# An antibody Fv against a YgiT-type zinc finger protein

The site on this YgiT-type zinc finger protein from Moorella posed a problem of mixed chemistry. Aromatic and aliphatic side chains lay among acids and bases, so a binder had to cover greasy surface without burying charges unpaired.

Target: MGGSQVKRYCYWCDKDVDYRTVEKVATVEIRGVRVAYPAKIALCCECGKEIYVPGFDDANIENAQRAYREKVEKGYA

Starting Fv: VH: EVQLQQSGTVLARPGASVKMSCEASGYSFRNFSIHWLKKRPGQGLEWIGTIQIAFLDTSYNQRFKGKAKLTAVTSTSTAYMELSSLTNEDSAVYYCTRGVTGPFIPEVLMYWGQGTTLTVSS VL: DIQMTQTTSSLSASLGDRVTISCRASQDISNYLTWYQQKPDGTVKLLIYYASDLKSGVPSRFSGSGSGTDYSLTISNLEQEDVANYFCQQGDEYPYTFGGGTKLEIK

In silico complex, binder last:
């Protein structure tokens, strides 16, 4: 087994941990408009809680913004 | 390490406006909300509102609509709160906080700035 | 708005004592209850989140309990460093609201 993923800080456990990835549909409200988007989330292998991984969070923000734009365009087209 | 550094003590007169800052470091500023709180002596904390940095979208406590304005500058990782039409009731310590949250977990106000003291006097 | 009530505004206790601070919500907040410590110098630290989960690095003599509308913070084996204001916060819905605080002093 050659490679391993970079550990990330879990503020629930107060240490760097291994994490697993799950994809789920999330929702967020942007300027009063509720949108659904695909979210990639990291779960701490120690405690199971969701943790911060910059690349995941950046992608999730972009997906939410895209979903917002598409919903607003359909609503005004 | 996550740090929130707030601007220094402000002495102001009634009717003026002030703008205080909260400079964030140790994390990707865009990915989290900044919340603002008010603490007057002898009273509990009041939640003023929040700004979602990624969307620059704000939510305010109804009691502070028109009083407080929340903004942010992503390039400097700094959130701001402007308080207008100051009265003695605005004299307080103001805190900025960053939550710990994700798409599927409830927010916890984990990281706090040191506070900014505002004194409004004639 | 959800009202948070801490009926005890001040406590005086001795070193080594055990104290319990109560916090009541005006409606069920589904354990989205956080306890904070504010030291005399104004600094604020999170102690307990989700009603009973101890933040890493906080001494185990601090504990949280409760559910629904009724929550408690217990401090065992009091130390001088525990002189502070303790307050609860609901995180269930905006506006976030806070208890009035309980000042703890060591006599």
């Amino acid at each position: 087994m050659g490679g391993s993923q970079v550990k990330r800080y879990c503020y629930w456990c107060d240490k760097d941990v291994d994490y697993r990835t799950v994809e789920k549909v999330a929702t967020v409200e942007i300027r009063g408009v509720r949108v659904a988007y695909p979210a990639k989330i990291a779960l701490c292998c120690e405690c199971g809680k969701e943790i911060y991984v910059p690349g995941f969070d950046d992608a999730n923000i972009e997906n939410a913004q895209r979903a917002y734009r598409e919903k607003v365009e359909k609503g005004y087209a | 390490e996550v740090q929130l550094q707030q601007s220094g003590t402000v002495l102001a007169r009634p009717g003026a406006s002030v703008k205080m800052s909260c400079e964030a470091s140790g994390y990707s500023f865009r990915n989290f909300s900044i919340h603002w709180l008010k603490k007057r002596p002898g009273q509990g904390l009041e939640w003023i509102g929040t700004i979602q940095i990624a969307f620059l979208d704000t939510s305010y406590n109804q009691r502070f609509k028109g009083k407080a304005k929340l903004t942010a500058v992503t390039s400097t990782s700094t959130a701001y709160m402007e308080l207008s039409s100051l009265t003695n009731e605005d004299s307080a310590v103001y805190y900025c906080t960053r939550g710990v949250t994700g798409p599927f977990i409830p927010e916890v106000l984990m990281y706090w700035g040191q506070g900014t003291t505002l004194t409004v006097s004639s | 708005d959800i009202q948070m009530t801490q009926t005890t505004s001040s406590l005086s206790a001795s070193l080594g004592d055990r104290v319990t601070i109560s916090c009541r919500a005006s409606q069920d907040i589904s354990n989205y209850l956080t306890w904070y410590q504010q030291k005399p110098d104004g600094t604020v630290k999170l102690l307990i989140y989700y009603a009973s989960d101890l933040k890493s690095g906080v001494p185990s003599r601090f504990s949280g309990s409760g559910s629904g509308t009724d929550y408690s913070l217990t401090i065992s084996n009091l130390e001088q460093e525990d002189v502070a204001n303790y307050f609860c916060q609901q995180g269930d819905e905006y506006p976030y609201t806070f208890g009035g605080g309980t000042k703890l002093e060591i006599k």

All structures and binding outcomes here were computational predictions, and none was measured. H: and L: mark the antibody's heavy and light chains, each numbered sequentially, and unprefixed residues belong to the target. Each trial was built on and compared with the parent, the best design up to that point.

## CDR-H3 and CDR-H2

The first trial changed H:proline 106 to lysine, at a CDR-H3 position with no steady hold on the target. The substitution was predicted to be helpful and was carried forward. The lysine found no lasting partner either, and H:Arg30 left Ile61, so the contacts did not explain the gain.

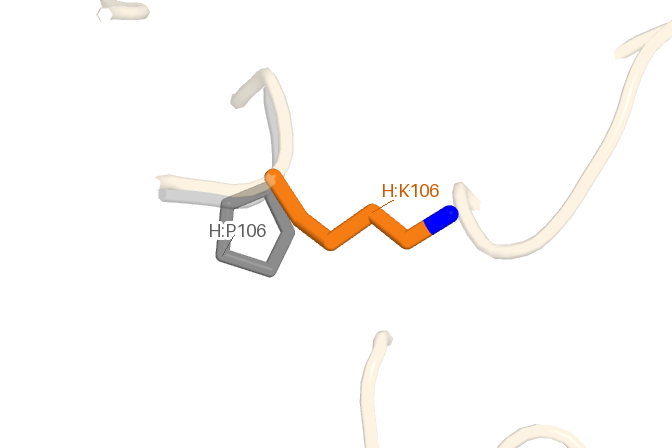
H:proline 106 to lysine, with no target residue near enough to draw; close-ups show old side chains in gray, new ones in orange and target residues in blue. Throughout, dashed lines are the polar contacts of just the one model drawn; some don't hold up in repeat predictions, and the text doesn't count them.

Next came H:phenylalanine 55 to glutamate in CDR-H2. The ring had rested against Ile30, Ala64 and Gln65, while its backbone hydrogen-bonded to Arg31. This variant was a far poorer predicted binder, with no reliable placement on the target. A carboxylate was probably too costly to bury in that largely nonpolar patch.

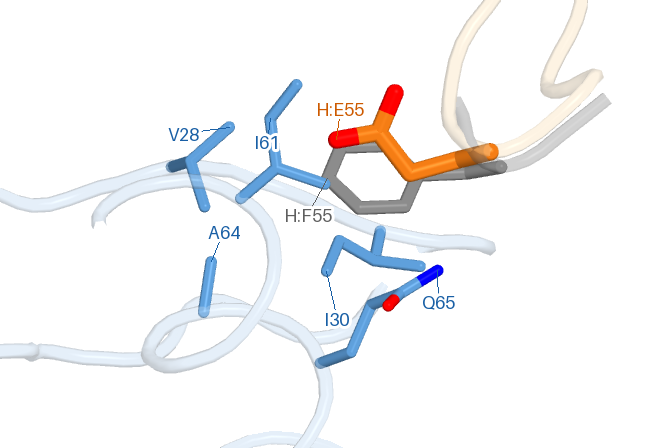
H:phenylalanine 55 to glutamate, overlaid on the parent's pose near Ile30, Ala64 and Gln65.

One trial paired H:isoleucine 105 to glycine with L:tyrosine 49 to serine, a framework position. Both old residues had lain against Trp12, and the isoleucine also met Glu50. The pair was predicted to be very harmful, and no convincing complex emerged. Shrinking both probably uncovered the indole, though their shares could not be separated.

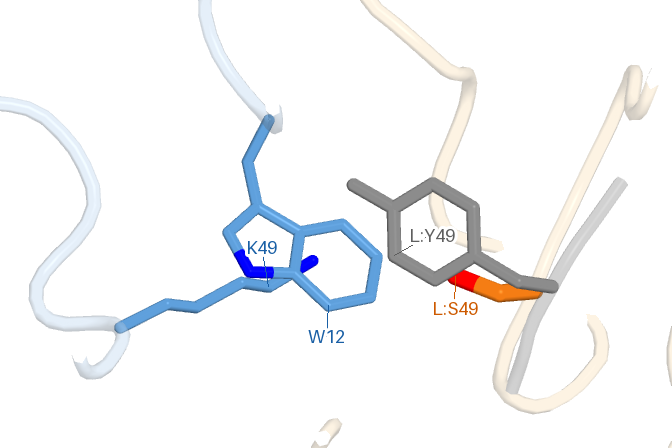
L:tyrosine 49 to serine, beside Trp12 and Lys49.

Changing H:threonine 101 to lysine replaced a residue that only grazed Tyr11. The result was a poorer predicted binder. The lysine merely brushed Trp12 and Glu50, while H:Pro103 lost Ile41 and H:Phe104 lost Lys24 and Ala26. In this parent, it seemed to unsettle the loop tip with little in return.

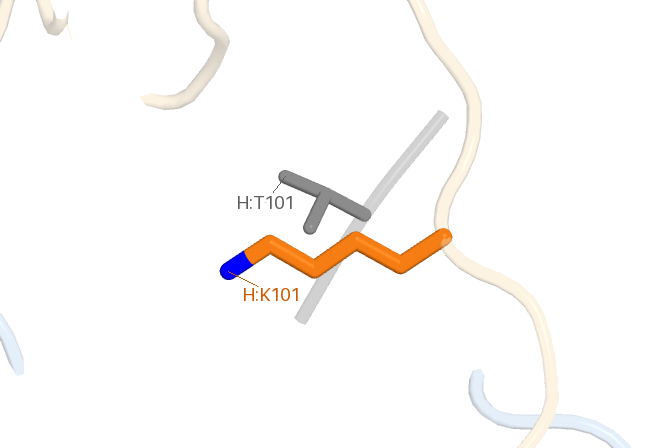
H:threonine 101 to lysine, with no target residue within drawing range.

## CDR-H1 and the target's strands

In CDR-H1, H:phenylalanine 32 to isoleucine removed a ring that leaned on Tyr52. This was predicted to be harmless but no improvement, and the parent stayed. The isoleucine made no steady contact and H:Asn31 lost its hydrogen bond to Tyr52. Neighbours may have compensated, as H:Ser28 moved against Tyr52 and H:Arg30 formed a salt bridge with Asp58.

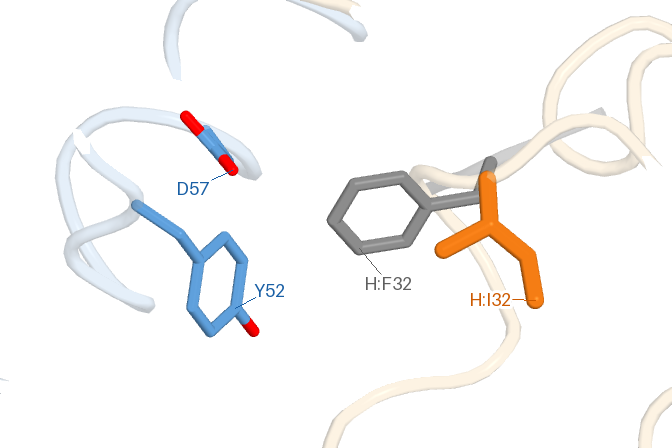
H:phenylalanine 32 to isoleucine, near Tyr52 and Asp57.

H:phenylalanine 104 to tyrosine added a hydroxyl to a ring lying across Lys24, Val25, Ala26 and Ile41, at a position whose backbone hydrogen-bonded to Glu50. The substitution was predicted to be harmful. Tyrosine kept the packing and bonded to the Val25 backbone, but the Glu50 bond disappeared, perhaps because accommodating the hydroxyl displaced the loop.

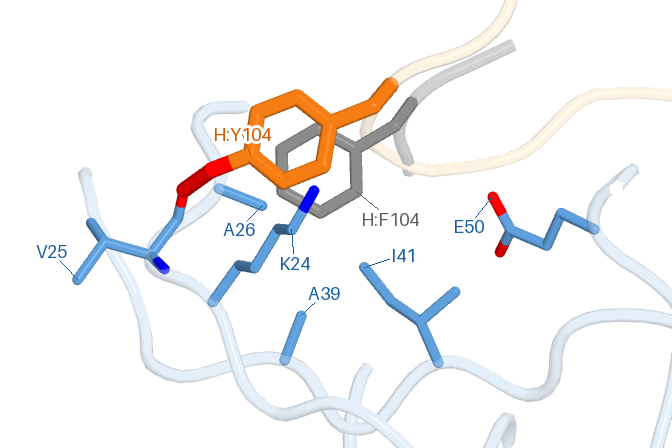
H:phenylalanine 104 to tyrosine, among Lys24, Val25, Ala26, Ile41 and Glu50.

A triple trial combined H:proline 103 to histidine, H:phenylalanine 104 to leucine and L:tyrosine 50 to isoleucine. The proline had touched Ala39 and Ile41, the phenylalanine the patch just described, and the tyrosine Trp12. A far poorer predicted binder resulted, with no trustworthy pose. Disturbing two separate nonpolar patches at once was a plausible cause.

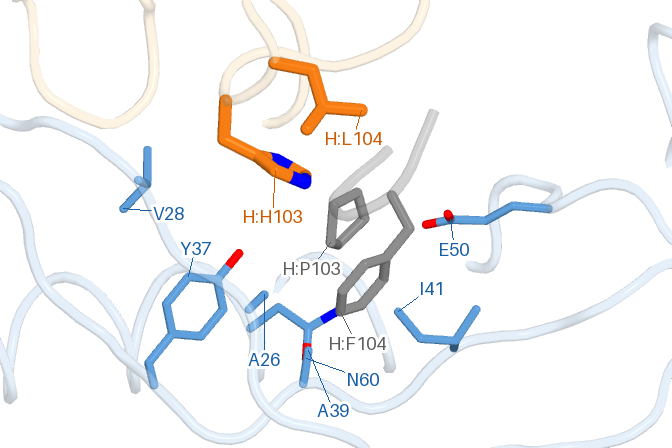
H:proline 103 to histidine and H:phenylalanine 104 to leucine, overlaid on the parent's pose near Ala26, Ala39 and Ile41.

H:aspartate 57 to tryptophan replaced a CDR-H2 residue that lay against Arg31 and hydrogen-bonded to its backbone. The change was predicted to be roughly neutral and was not kept. The indole only skimmed Ile30, and H:Phe55 also lost its bond to Arg31, suggesting that these polar contacts mattered little.

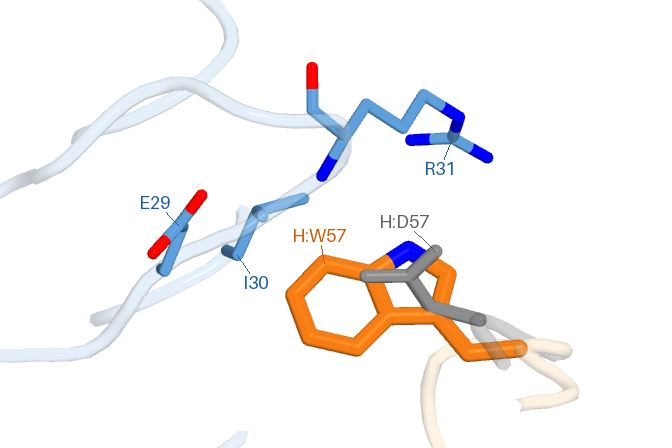
H:aspartate 57 to tryptophan, beside Glu29, Ile30 and Arg31.

## The Trp12 loop and the Asp58 helix

Three light-chain substitutions came together: L:tyrosine 49 to leucine, L:tyrosine 50 to arginine and L:aspartate 53 to asparagine. Both tyrosines had flanked Trp12, and the aspartate had formed a salt bridge with Lys49. The set was predicted to be harmful. In a shifted pose, the leucine met Asp14, the arginine lay on Trp12 and the asparagine bonded to the Trp12 backbone. These probably failed to replace the aromatic cover and the ion pair.

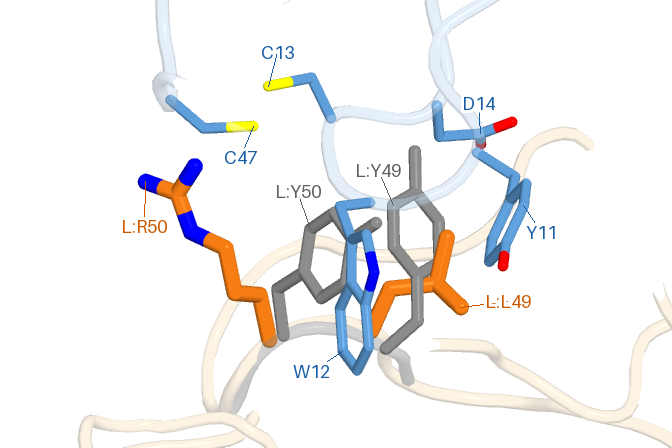
L:tyrosine 49 to leucine and L:tyrosine 50 to arginine near Trp12 and Asp14, with the parent overlaid on the new pose.

Another trial made H:asparagine 31 to tyrosine, H:valine 100 to glutamine and L:glycine 91 to serine. The asparagine had hydrogen-bonded to Tyr52 and Asp58 and touched Asp57, the valine had met Tyr11 and Trp12, and the glycine had no steady partner. This better predicted binder became the parent. H:Tyr31 spread across Tyr52, Asp57, Asp58 and Ile61, hydrogen-bonding to Asp58 and the Pro54 backbone. The glutamine kept the valine's partners, and the serine made no steady contact. Tyrosine's mix of ring and hydroxyl plausibly suited this partly acidic helix, but it was never tested alone.

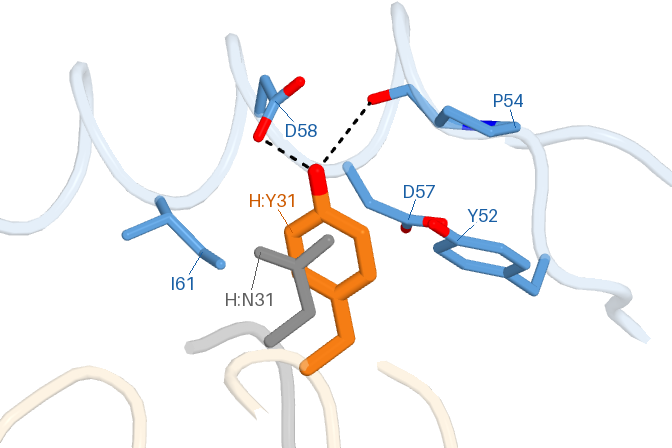
H:asparagine 31 to tyrosine, among Tyr52, Pro54, Asp57, Asp58 and Ile61.

L:tyrosine 49 to histidine altered a ring now resting on both Trp12 and Lys49. It was predicted to be very harmful. Histidine retained only Trp12, and H:Gln100 and H:Ile105 both came away from that indole. The larger ring apparently helped organize packing for both chains.

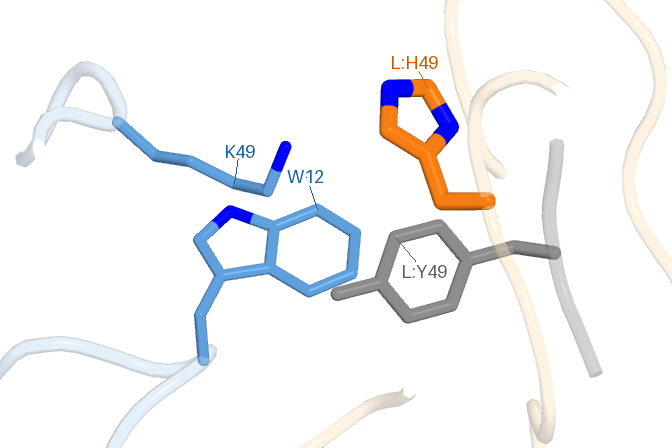
L:tyrosine 49 to histidine, next to Trp12 and Lys49.

H:tyrosine 111 to asparagine, at the base of CDR-H3, replaced a side chain in only glancing contact with Tyr11. The variant was a much poorer predicted binder. Asparagine had no steady partner, and the distant H:Tyr31 lost Asp58 and Ile61. The local contact was too slight to explain this, so the effect may have been indirect.

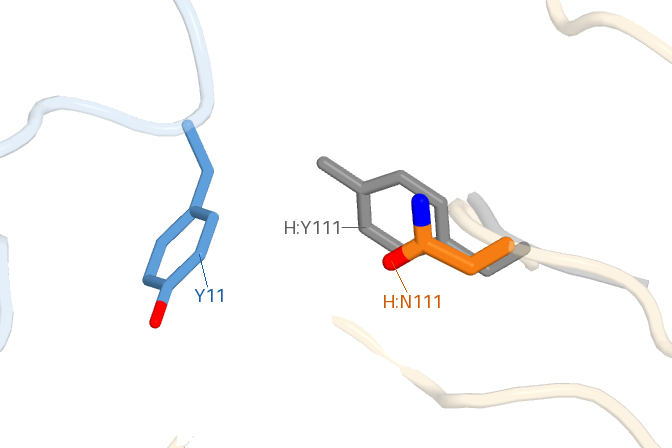
H:tyrosine 111 to asparagine, near Tyr11.

## Around Lys49 and Glu50

H:glutamine 100 to valine was combined with H:isoleucine 105 to lysine and L:tyrosine 50 to glutamate. The glutamine had touched Tyr11 and Trp12, and the tyrosine Lys49. The isoleucine had contacted Trp12, Lys49 and Glu50, with a backbone hydrogen bond to the last. Together they were predicted to be strongly harmful. The valine kept both aromatic partners, and salt bridges joined H:Lys105 to Glu50 and L:Glu50 to Lys49. But the pose shifted and H:Phe55 lost Ala64. Exposed ion pairs often gain little against water, and these probably did not repay the lost packing.

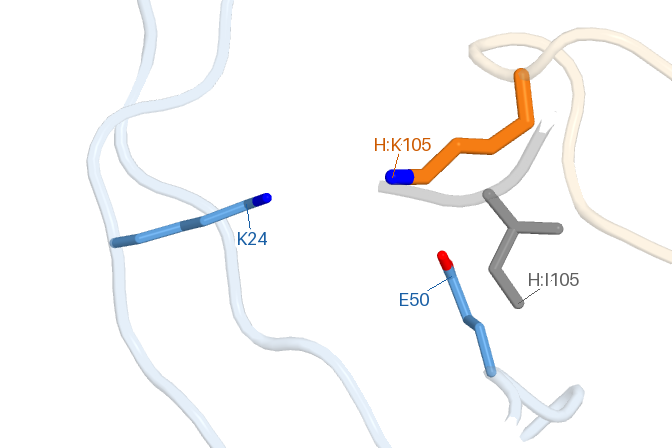
H:isoleucine 105 to lysine near Lys24 and Glu50, with the parent overlaid on the new pose.

The next trial joined H:phenylalanine 104 to leucine, L:tyrosine 49 to phenylalanine and L:tyrosine 50 to phenylalanine. H:Phe104 had covered Lys24, Val25, Ala26, Ile41 and Glu50, both tyrosines had met Lys49, and L:Tyr49 also touched Trp12. The outcome was a poorer predicted binder. Both new rings contacted Trp12 and Lys49, whereas the leucine no longer reached Val25 or Ala26. That smaller footprint was a likely cause, although the missing hydroxyls could have contributed.

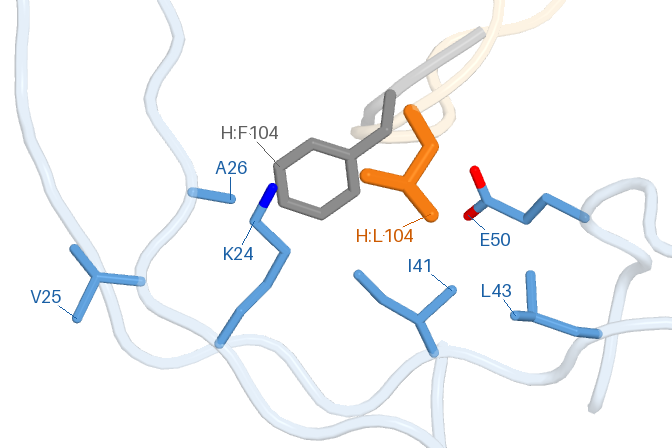
H:phenylalanine 104 to leucine, among Lys24, Val25, Ala26, Ile41 and Glu50.

L:serine 56 to threonine modified a CDR-L2 residue hydrogen-bonded to the Cys13 backbone. It was predicted to be harmless, without earning a place in the parent. Threonine bonded to the Trp12 backbone instead and touched Cys13 and Asp14, so either small hydroxyl residue seemed adequate.

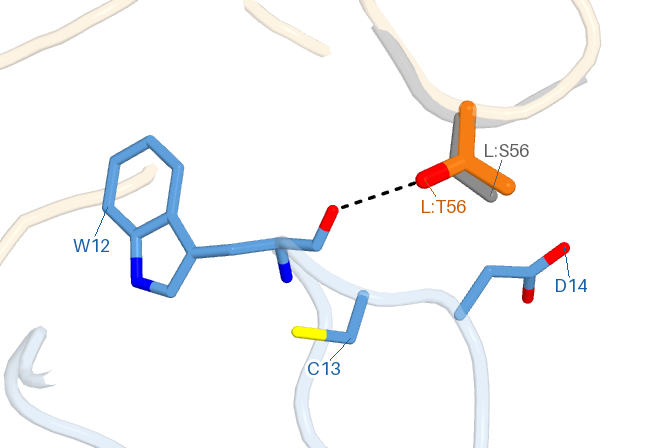
L:serine 56 to threonine, beside Trp12, Cys13 and Asp14.

## CDR-H3 and its neighbours

H:threonine 101 to lysine was tried again, in a parent where the threonine had no steady contact. This time it was predicted to be helpful and was kept. The lysine only brushed Trp12 and Tyr52, but H:Arg98 and H:Met110 settled against Tyr11, and H:Tyr31 against Pro54. H:Pro103 again lost Ile41. The lysine probably acted by rearranging the loop, with a payoff that depended on the surrounding sequence.

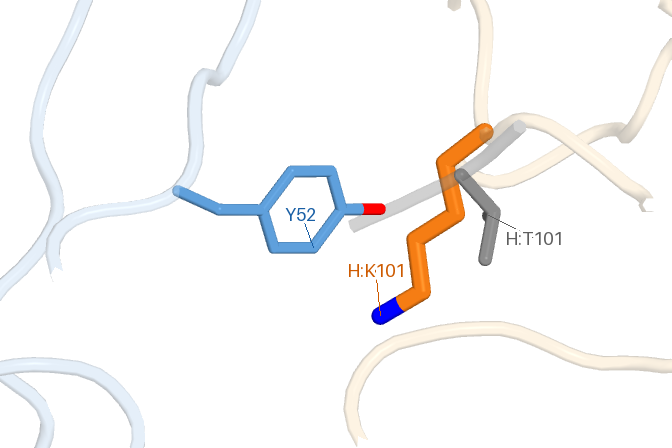
H:threonine 101 to lysine, near Tyr52.

H:alanine 54 to serine, H:glycine 102 to aspartate and H:tyrosine 111 to aspartate were then made together. The alanine had touched Ile61, the glycine had grazed Trp12, and the tyrosine had lain against Tyr11. The combination was predicted to be about neutral and was set aside. Serine kept Ile61, H:Asp102 met Lys49 and bonded to the Glu50 backbone, and H:Asp111 lost Tyr11. Gains may have offset losses, or the ring at H:111 may have mattered less in this parent.

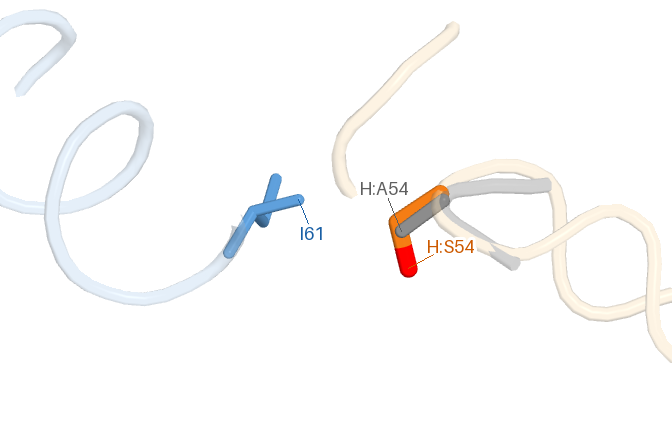
H:alanine 54 to serine, beside Ile61.

H:serine 33 to asparagine was paired with H:isoleucine 105 to glutamine. Neither old residue had a steady target contact in this parent. The pair gave a better predicted binder and was adopted. The glutamine hydrogen-bonded to Glu50, while the asparagine stayed without a partner. Elsewhere, H:Phe55 reached Val28, and H:Gln52 and L:Lys55 bonded to the backbones of Glu29 and Trp12, respectively. An amide plausibly suited Glu50 once the isoleucine had stopped packing, though neither substitution was isolated.

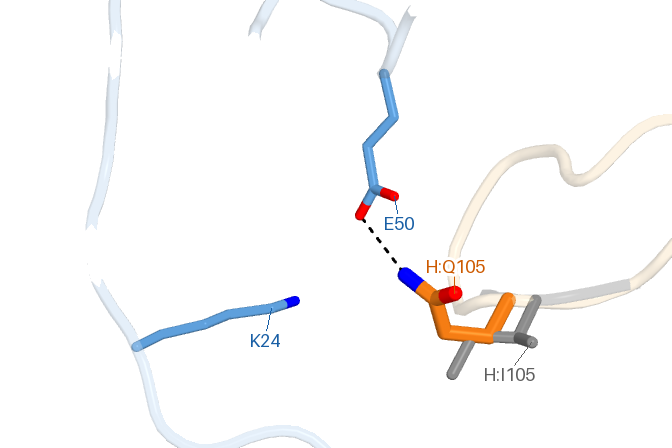
H:isoleucine 105 to glutamine, near Lys24 and Glu50.

## What the target asked of a binder

That variant was the best overall and a far better predicted binder than the start. It carried H:Tyr31, H:Asn33, H:Gln100, H:Lys101, H:Gln105, H:Lys106 and L:Ser91.

Final Fv: VH: EVQLQQSGTVLARPGASVKMSCEASGYSFRYFNIHWLKKRPGQGLEWIGTIQIAFLDTSYNQRFKGKAKLTAVTSTSTAYMELSSLTNEDSAVYYCTRGQKGPFQKEVLMYWGQGTTLTVSS VL: DIQMTQTTSSLSASLGDRVTISCRASQDISNYLTWYQQKPDGTVKLLIYYASDLKSGVPSRFSGSGSGTDYSLTISNLEQEDVANYFCQQSDEYPYTFGGGTKLEIK

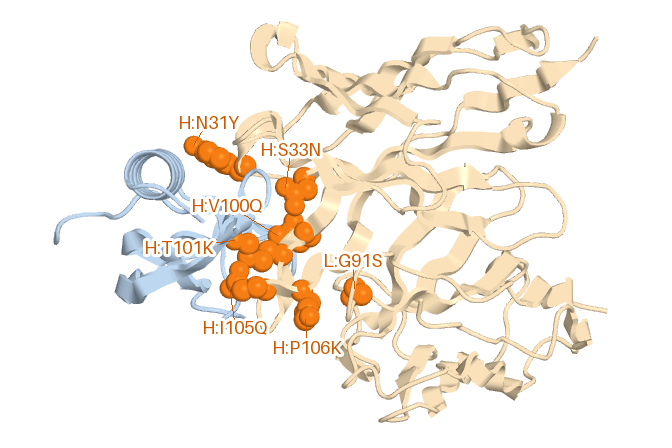
The final complex, with the target in pale blue, the binder in pale orange and side chains that differ from the start as orange spheres.

The predictions favored aromatic rings at separate anchor points: phenylalanine at H:55 against Val28, Ile30 and Ala64, tyrosine at L:49 against Trp12 and Lys49, and probably tyrosine at H:31 along the Asp58 helix. CDR-H3 covered Tyr11 and Trp12 through H:Gln100, H:Met110 and their neighbours, with tyrosine the safer choice at H:111. Phenylalanine was preferred at H:104 in earlier parents, although it had no steady contact in the final model.

Polar side chains fitted around these anchors, with H:Gln105 at Glu50, H:Arg30 at Asp58, and L:Lys55 and L:Ser56 at Asp14. H:32, H:57 and L:56 tolerated the substitutions tried. The predictions argued against an acid at H:55, a smaller side chain at L:49, and trading established packing for salt bridges. They also favored judging each CDR-H3 substitution in its current parent, since the same lysine at H:101 went both ways.